The target is a DUF2528 family protein from Gilliamella, or possibly one domain of it: MSKKTYELNWYGSFFITIQLDHEKDIEQIFKEMNEYWGGCEDRLRKYNDNITYVGLKLIAERAFYLIVQDLTSVEELRSKIKDEEGFWDIDEKQGIKIIDYYWSGLDDFGITITEVGND

The starting binder is a 123-residue nanobody: QVQLQESGGGLVQAGGSLRLSCTASGRTLIISAIGWFRQAPGKEREFVATVGWFRDYTDYADSVKGRFTISRDNAKNTVYLQMNSLKPEDTAVYYCAASEIGLVTEESFYLYWGQGTQVTVSS

Computed backbone of the complex, before any changes:
């Protein structure tokens, strides 16, 4: 099958599943998305020069940002991400589809508040 | 980062069984999948099996389906590869590897690698 599904996780607390249709030119889309934001060469080097890896990571990071701001359905997320700068081509007809996500909430991130200063 | 240590390799007769272990340490929370790859002399390294680190999924190369089983023990940060019905063509150096992306079978998605363990299957 030309469609492959990938799972990304954020510290075991956030999971997102993305489907890529490898019969489409998804690598070109990911290349353009990566180049839109600064640091594109460093991102490629970090991820074995694998542009698909880079693209998936960028989508997951942006999706998480959107979900944290405004808990949304997967359908709403698919619409919102296309409004994000540099992510305009992240949609199913281009071969890139967010399938589902699961988020267990902020408590799983281990956020600690510590007062710093006069003590 | 992530450190991986394989163990359990060795010499075994055809038809026999062997169990490999891969123990992860360091920043293990960034791992989505552990995979096994193997490289026979003079050949390219090839995918063998993968298992999700946090989620229950597995995938296998066609050449090992039904003979090999991958599993994990979360309490020990360890992934196992049970290899049954071994054949001489299974002879290779076996590497465990970790990816920050799950459901991947291509080597380029795996960023962290163990040093490898030799498996030799005699006829």
């Amino acid at each position: 099958m030309s469609k492959k599904t990938y799972e990304l996780n954020w510290y075991g607390s956030f999971f997102i599943t993305i489907q890529l249709d490898h019969e489409k030119d998804i690598e070109q889309i990911f290349k353009e998305m990566n180049e839109y934001w600064g640091g594109c060469e460093d991102r490629l080097r970090k991820y074995n020069d694998n542009i698909t890896y880079v693209g998936l990571k960028l989508i997951a990071e942006r999706a998480f940002y959107l979900i944290v701001q405004d808990l949304t359905s997967v359908e709403e997320l698919r619409s919102k991400i296309k409004d994000e700068e540099g992510f305009w081509d992240i949609d199913e007809k281009q071969g890139i589809k967010i399938i589902d996500y699961y988020w267990s909430g902020l408590d799983d991130f281990g956020i600690t508040i510590t007062e710093v200063g006069n003590d | 980062q992530v450190q991986l240590q394989e163990s359990g390799g060795g010499l075994v007769q055809a038809g026999g069984s062997l169990r490999l272990s891969c123990t992860a340490s360091g920043r293990t929370l960034i791992i989505s999948a552990i995979g096994w790859f193997r490289q026979a002399p003079g050949k390219e390294r090839e995918f063998v099996a993968t298992v999700g680190w946090f989620r229950d999924y597995t995938d296998y190369a066609d050449s090992v389906k039904g003979r090999f089983t991958i599993s994990r023990d979360n309490a020990k940060n360890t992934v196992y590869l049970q290899m049954n019905s071994l054949k001489p063509e299974d002879t290779a150096v076996y590497y465990c590897a970790a990816s920050e992306i799950g459901l991947v079978t291509e080597e380029s998605f795996y960023l962290y690698w163990g040093q490898g363990t030799q498996v030799t299957v005699s006829s």

We number residues sequentially along each chain, without an antibody numbering scheme. One side of the target site consists of strands carrying Tyr6, Glu7, Leu8, Asn9 and Phe15, with Tyr11 and Gly12 in a loop. The other has Tyr47, Asn48 and Asn50 in a loop, followed by helical Thr52, Tyr53, Leu56 and Lys57. The nanobody's CDR1 and CDR2 meet the strand side, while CDR3 spans both. Every structure and binding effect here is computed, and none has been measured.

We begin with Gly102Leu in CDR3, which gives a predicted gain over the starting nanobody. The glycine makes a backbone-to-backbone hydrogen bond with the target's Glu7. Leucine keeps that bond and also packs against Glu7, whose side chain has a hydrocarbon stem beneath its charge. That extra packing probably explains the gain, even though the binder's Ile101 loses contact with the target's Leu56. This design becomes the current lead.

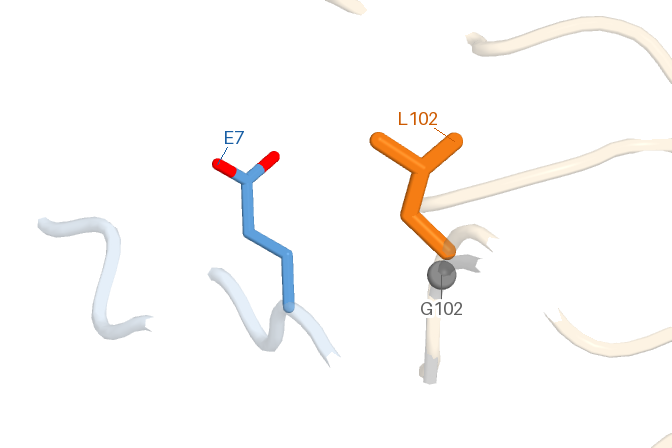
Gly102Leu beside the target's Glu7, with the old side chain in gray, the new one in orange and target residues in blue. Here and below, any dashes link polar atoms that lie close in one sampled model; the text goes by what most predictions agree on, which may be fewer bonds.

Next come Arg27Leu and Ile30Ser in CDR1, with Leu103Gly in CDR3, and the design ranks better. Position 27 has no stable target contact before or after. Ile30 packs against the target's Tyr11, whereas serine only grazes Asn9, Trp10 and Lys57. Leu103 brushes the target's Thr5, and glycine makes no lasting contact. Elsewhere, the binder's Glu100 gains a hydrogen bond to the target's Tyr53, while its Phe109 and Leu111 stop packing on the target's Tyr6 and Asn48, respectively. These contacts offer no clear explanation, and we cannot credit any one mutation. All three carry forward.

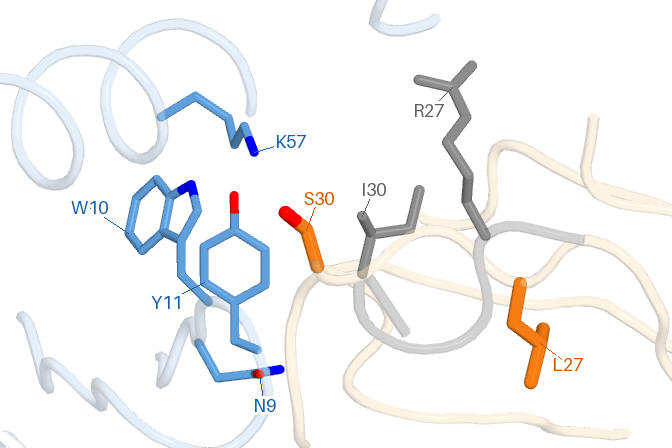
Ile30Ser and Arg27Leu, shown with the target's Asn9, Trp10, Tyr11 and Lys57.

In CDR2, Arg55Asn brings a large predicted loss. Arginine forms a salt bridge with the target's Glu7 and packs on Phe15. The shorter, neutral asparagine does neither and only just reaches Glu7. The position appears to need both length and positive charge, so the arginine stays.

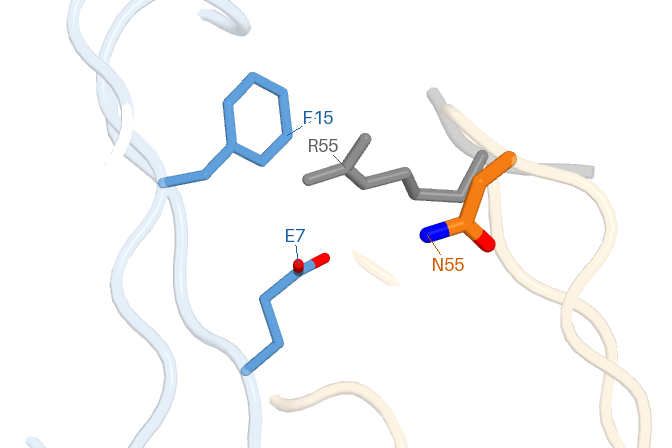
Arg55Asn with the target's Glu7 and Phe15.

The design combining Phe54Val, Ile101Val and Leu102Phe is expected to be a weaker binder. Phe54, in CDR2, lies against the target's Asn9, Gly12 and Phe15, but valine merely skims Asn9 and Phe15. Shortening Ile101 preserves packing on the target's Tyr6 and Tyr53 and gives up Leu8. Phe102 makes the same contacts as leucine. CDR1 gains hydrogen bonds to the target's Asn9 and Tyr11, and the binder's Arg55 gains packing on Glu7. Lost hydrophobic contact may outweigh those additions, though we cannot separate the mutations. None is kept.

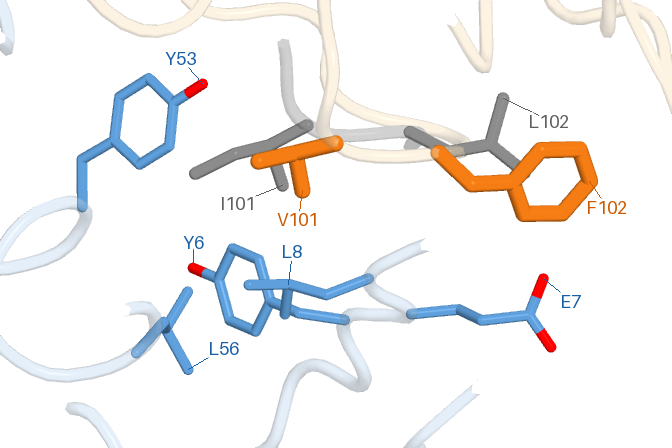
Ile101Val and Leu102Phe among the target's Tyr6, Glu7, Leu8, Tyr53 and Leu56.

With Ile31Val, Ile101Tyr and Ser108Thr, the design ranks far worse. In the current lead, Ile31's backbone bonds to the target's Asn9, Ile101 nestles among Tyr6, Leu8 and Tyr53, and Ser108 bonds to Asn48 and Asn50. The variant cannot be placed reliably on the target, so we have no new contacts to read. A bulky tyrosine might crowd the space around position 101, but either of the other mutations could contribute. We keep the current lead.

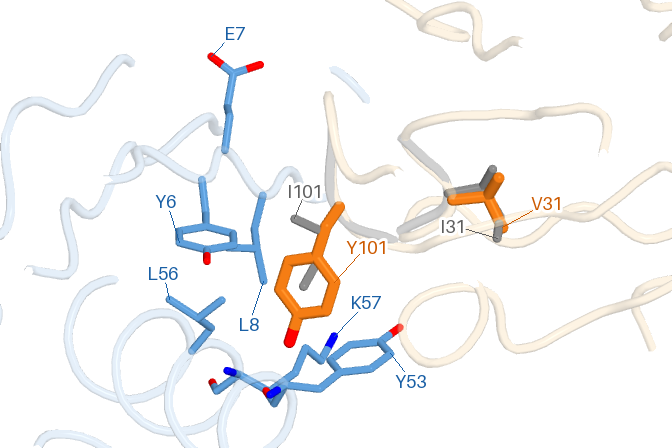
Ile101Tyr and Ile31Val laid onto the earlier design's pose, with the target's Tyr6, Glu7, Leu8, Tyr53, Leu56 and Lys57.

For Tyr110His in CDR3, predicted affinity is higher. Both residues hydrogen-bond to the target's Asn48 through their backbone, so the contacts do not explain the difference. The smaller ring may suit the loop's own conformation, but that is a guess. This design is now the current lead.

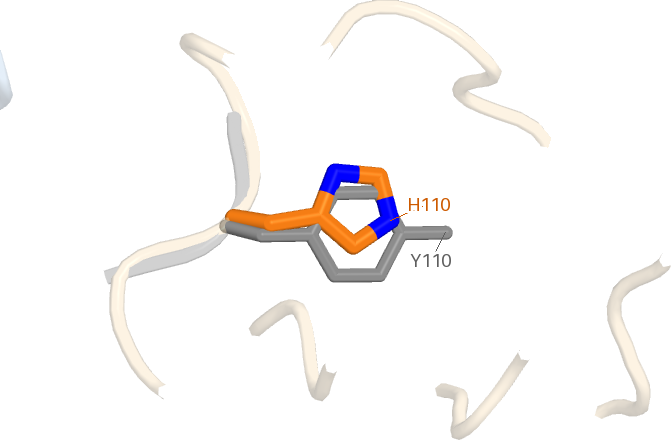
Tyr110His, with no target residue close enough to be drawn.

One position back, Phe109Leu is expected to be a much weaker binder. The phenylalanine packs against the target's Asn50, Thr52 and Tyr53, and leucine retains only Tyr53. Both side chains are hydrophobic, which suggests that the ring's breadth and flat shape matter where the target's loop meets its helix. Phe109 stays.

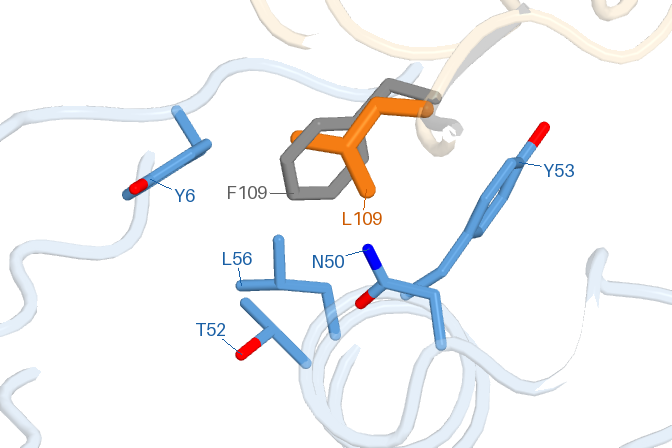
Phe109Leu with the target's Tyr6, Asn50, Thr52, Tyr53 and Leu56.

Ser30Gln, Val104Met and Phe109Trp together produce a large predicted loss. In the current lead, Ser30's backbone bonds to the target's Asn9, Val104 rests on Tyr6, and Phe109 covers the start of the helix. No dependable binding geometry emerges for the variant. Each mutation adds bulk, so crowding is plausible, but we cannot say where. All three are dropped.

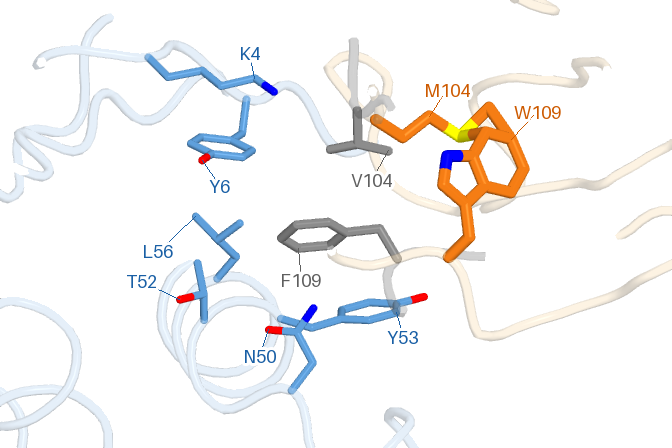
Phe109Trp and Val104Met laid onto the earlier design's pose, with the target's Lys4, Tyr6, Asn50, Thr52, Tyr53 and Leu56.

Ser108Gln ranks far worse than the current lead. Serine bonds through its backbone to the target's Asn48, and both hydrogen-bonds to and packs against Asn50. Glutamine makes backbone bonds to both asparagines but loses the side-chain bond and the packing. The binder's Leu111 regains contact with Asn48, without rescuing the design. A short hydroxyl side chain seems better matched to this polar loop, and we retain it.

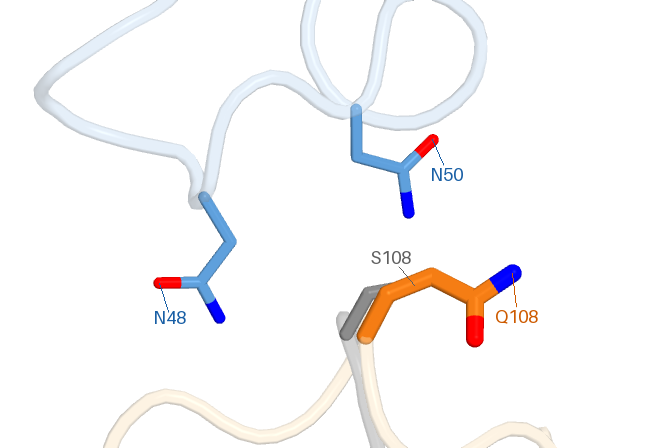
Ser108Gln beside the target's Asn48 and Asn50.

When Leu29Ser, Glu100Gln and Gly103Trp are combined, predicted affinity is much lower. Leu29, in CDR1, packs on the target's Tyr11 and pairs with its backbone. Glu100 bonds to the target's Tyr53 and forms a salt bridge with Lys57, while Gly103 lightly touches Lys4. The variant's placement is too uncertain to interpret. It removes a hydrophobic side chain, neutralizes a charge and adds a large ring, any of which could be costly. The current lead stands.

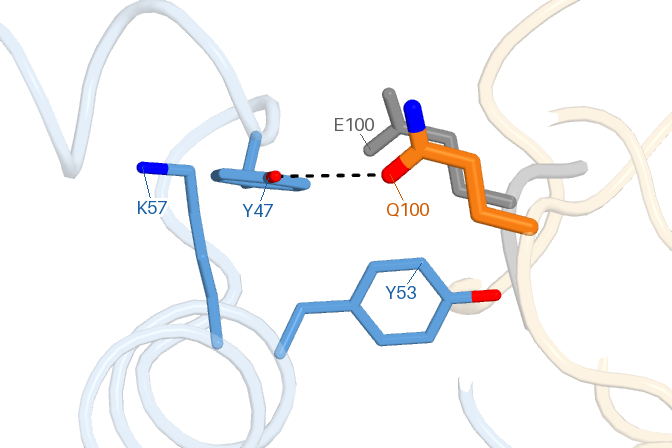
Glu100Gln with the target's Tyr47, Tyr53 and Lys57.

Ile101Leu gives a predicted loss. Leucine keeps isoleucine's packing on the target's Tyr6, Leu8 and Tyr53 and also reaches Leu56, so the contacts alone do not account for the result. These isomers differ in where they branch, and isoleucine's branch near the backbone may fit the patch or support the loop better. We keep Ile101.

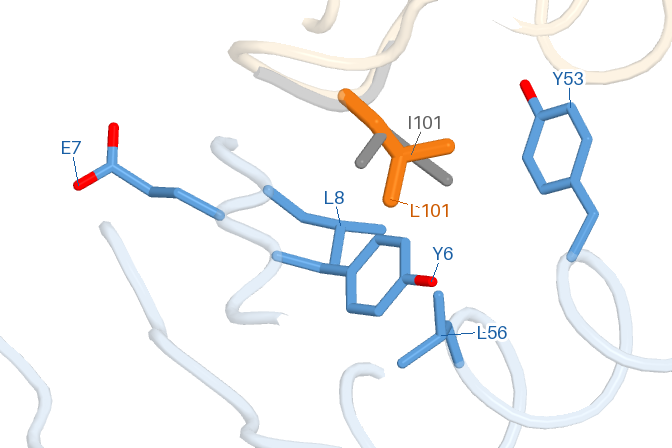
Ile101Leu among the target's Tyr6, Glu7, Leu8, Tyr53 and Leu56.

Its neighbor changes in Glu100Tyr, and this design ranks far worse. Glutamate's carboxylate is well suited to the target's Tyr53 hydroxyl and positively charged Lys57. Tyrosine is larger and cannot form the salt bridge, and the model finds no trustworthy arrangement for the complex. Together with the earlier design containing Gln100, this suggests that the negative charge matters. Glu100 remains.

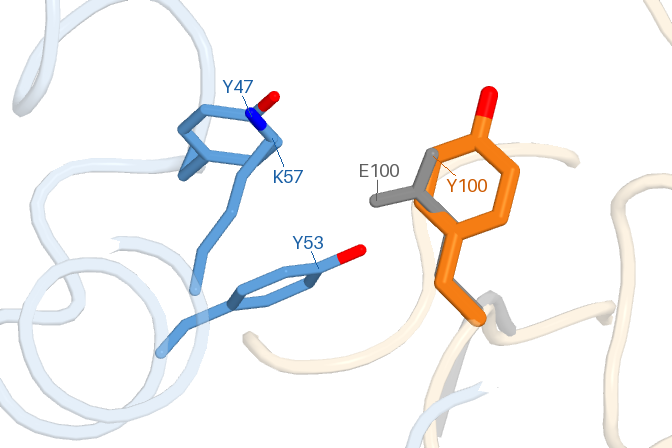
Glu100Tyr with the target's Tyr47, Tyr53 and Lys57.

Gly103Glu also yields a large predicted loss. Glycine only grazes the target's Lys4, yet with glutamate the binder has no reliable position on the target. Earlier designs accommodated leucine here, so size alone is an incomplete explanation. The added charge may be unwelcome, or the loop may now depend on glycine's flexibility. The glycine is kept.

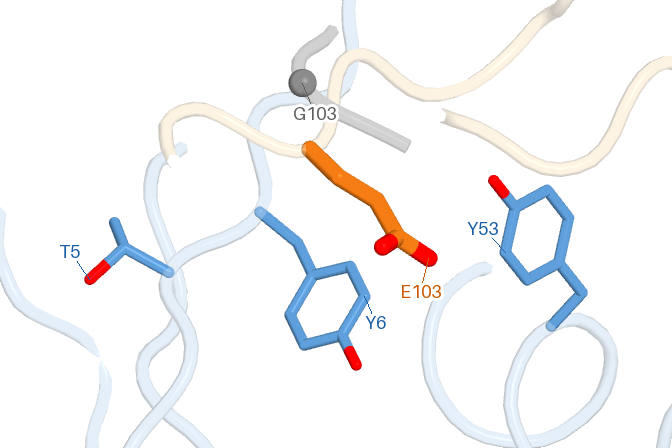
Gly103Glu with the target's Thr5, Tyr6 and Tyr53.

With Ser108Asp, we expect a weaker binder. Aspartate reproduces serine's hydrogen bonds to the target's Asn48 and Asn50, as well as its packing on Asn50. It fares better than glutamine did, perhaps because it is shorter. The remaining penalty is not evident from the contacts, but may reflect the cost of partly burying a charge. Serine stays.

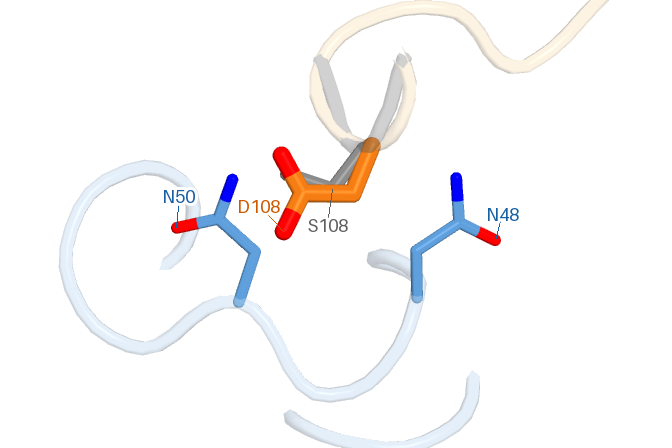
Ser108Asp beside the target's Asn48 and Asn50.

Further along the edge of the interface, Glu106Gln leaves predicted affinity essentially unchanged. This CDR3 glutamate has only a glancing contact with the target's Lys4, and glutamine has no persistent contact. Having an opposite charge nearby apparently contributes little without a stable salt bridge. The mutation is not adopted.

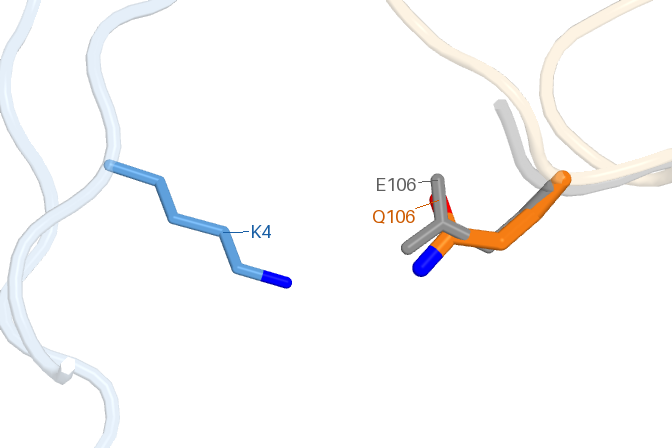
Glu106Gln near the target's Lys4.

Back in CDR1, Ser30Asp ranks about level with the current lead. Aspartate preserves the backbone hydrogen bond to the target's Asn9 and adds packing on Trp10, with no net predicted benefit. An interaction made through the backbone may explain why either small polar residue serves. We stay with serine.

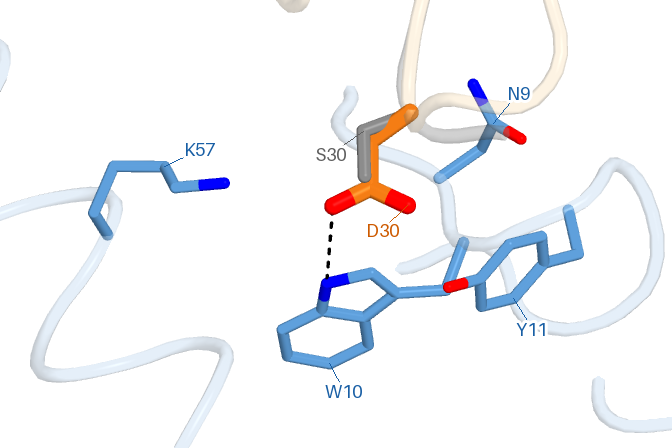
Ser30Asp with the target's Asn9, Trp10, Tyr11 and Lys57.

For Leu102Arg, predicted affinity is lower. Arginine keeps the backbone bond and packing with the target's Glu7 and adds a salt bridge to it, while the binder's Ile101 regains contact with the target's Leu56. The contacts would suggest an improvement, so they miss something. The binder's Arg55 already pairs with Glu7, and another positive charge may not repay the cost of shedding its water. Leucine is retained.

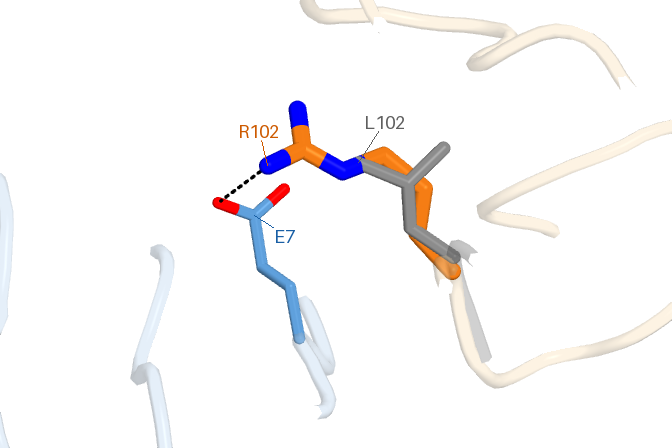
Leu102Arg beside the target's Glu7.

The best design overall is the one reached with Tyr110His, which also carries Arg27Leu, Ile30Ser, Gly102Leu and Leu103Gly. It ranks far better than the starting nanobody, and its interface is predicted with confidence.

Its sequence is: QVQLQESGGGLVQAGGSLRLSCTASGLTLSISAIGWFRQAPGKEREFVATVGWFRDYTDYADSVKGRFTISRDNAKNTVYLQMNSLKPEDTAVYYCAASEILGVTEESFHLYWGQGTQVTVSS

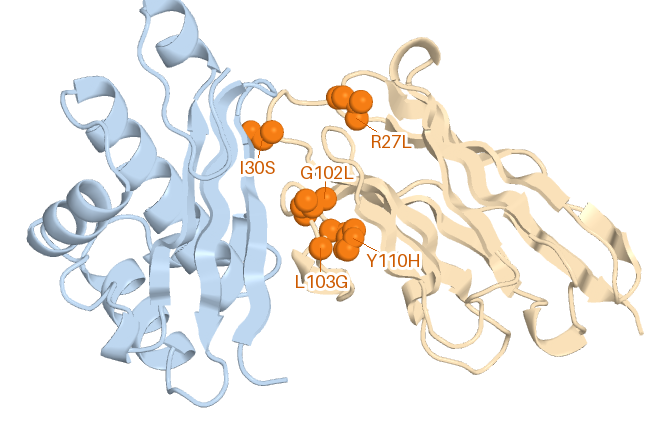
The whole final complex, with the target in pale blue, the binder in pale orange and side chains that differ from the start as orange spheres.

So what does this target want from a binder? The predictions favor a CDR3 with acidic Glu100 facing the target's Tyr53 and Lys57, branched Ile101 among Tyr6, Leu8 and Tyr53, and hydrophobic Leu102 against Glu7. They also favor small, neutral Ser108 at the target's asparagine loop and aromatic Phe109 at the start of the helix. Glycine at 103 and histidine at 110 are preferred, for less clear reasons.

In CDR2, the predictions favor long, positive Arg55 at the target's Glu7 and Phe15. The binder's Phe54, Leu29 and Val104 supply packing on the target's Phe15, Tyr11 and Tyr6, respectively, although they were changed only in combinations. CDR1 also hydrogen-bonds to the target's Asn9, largely through its backbone, and binder positions 30 and 106 tolerate modest polar changes.

The predictions argue against removing the charges at binder positions 55 and 100, replacing the ring at 109 with leucine, lengthening 108, or introducing arginine at 102 or an acid at 103 or 108. Here, an added contact is not enough to improve predicted binding, and side-chain shape and charge appear to matter more.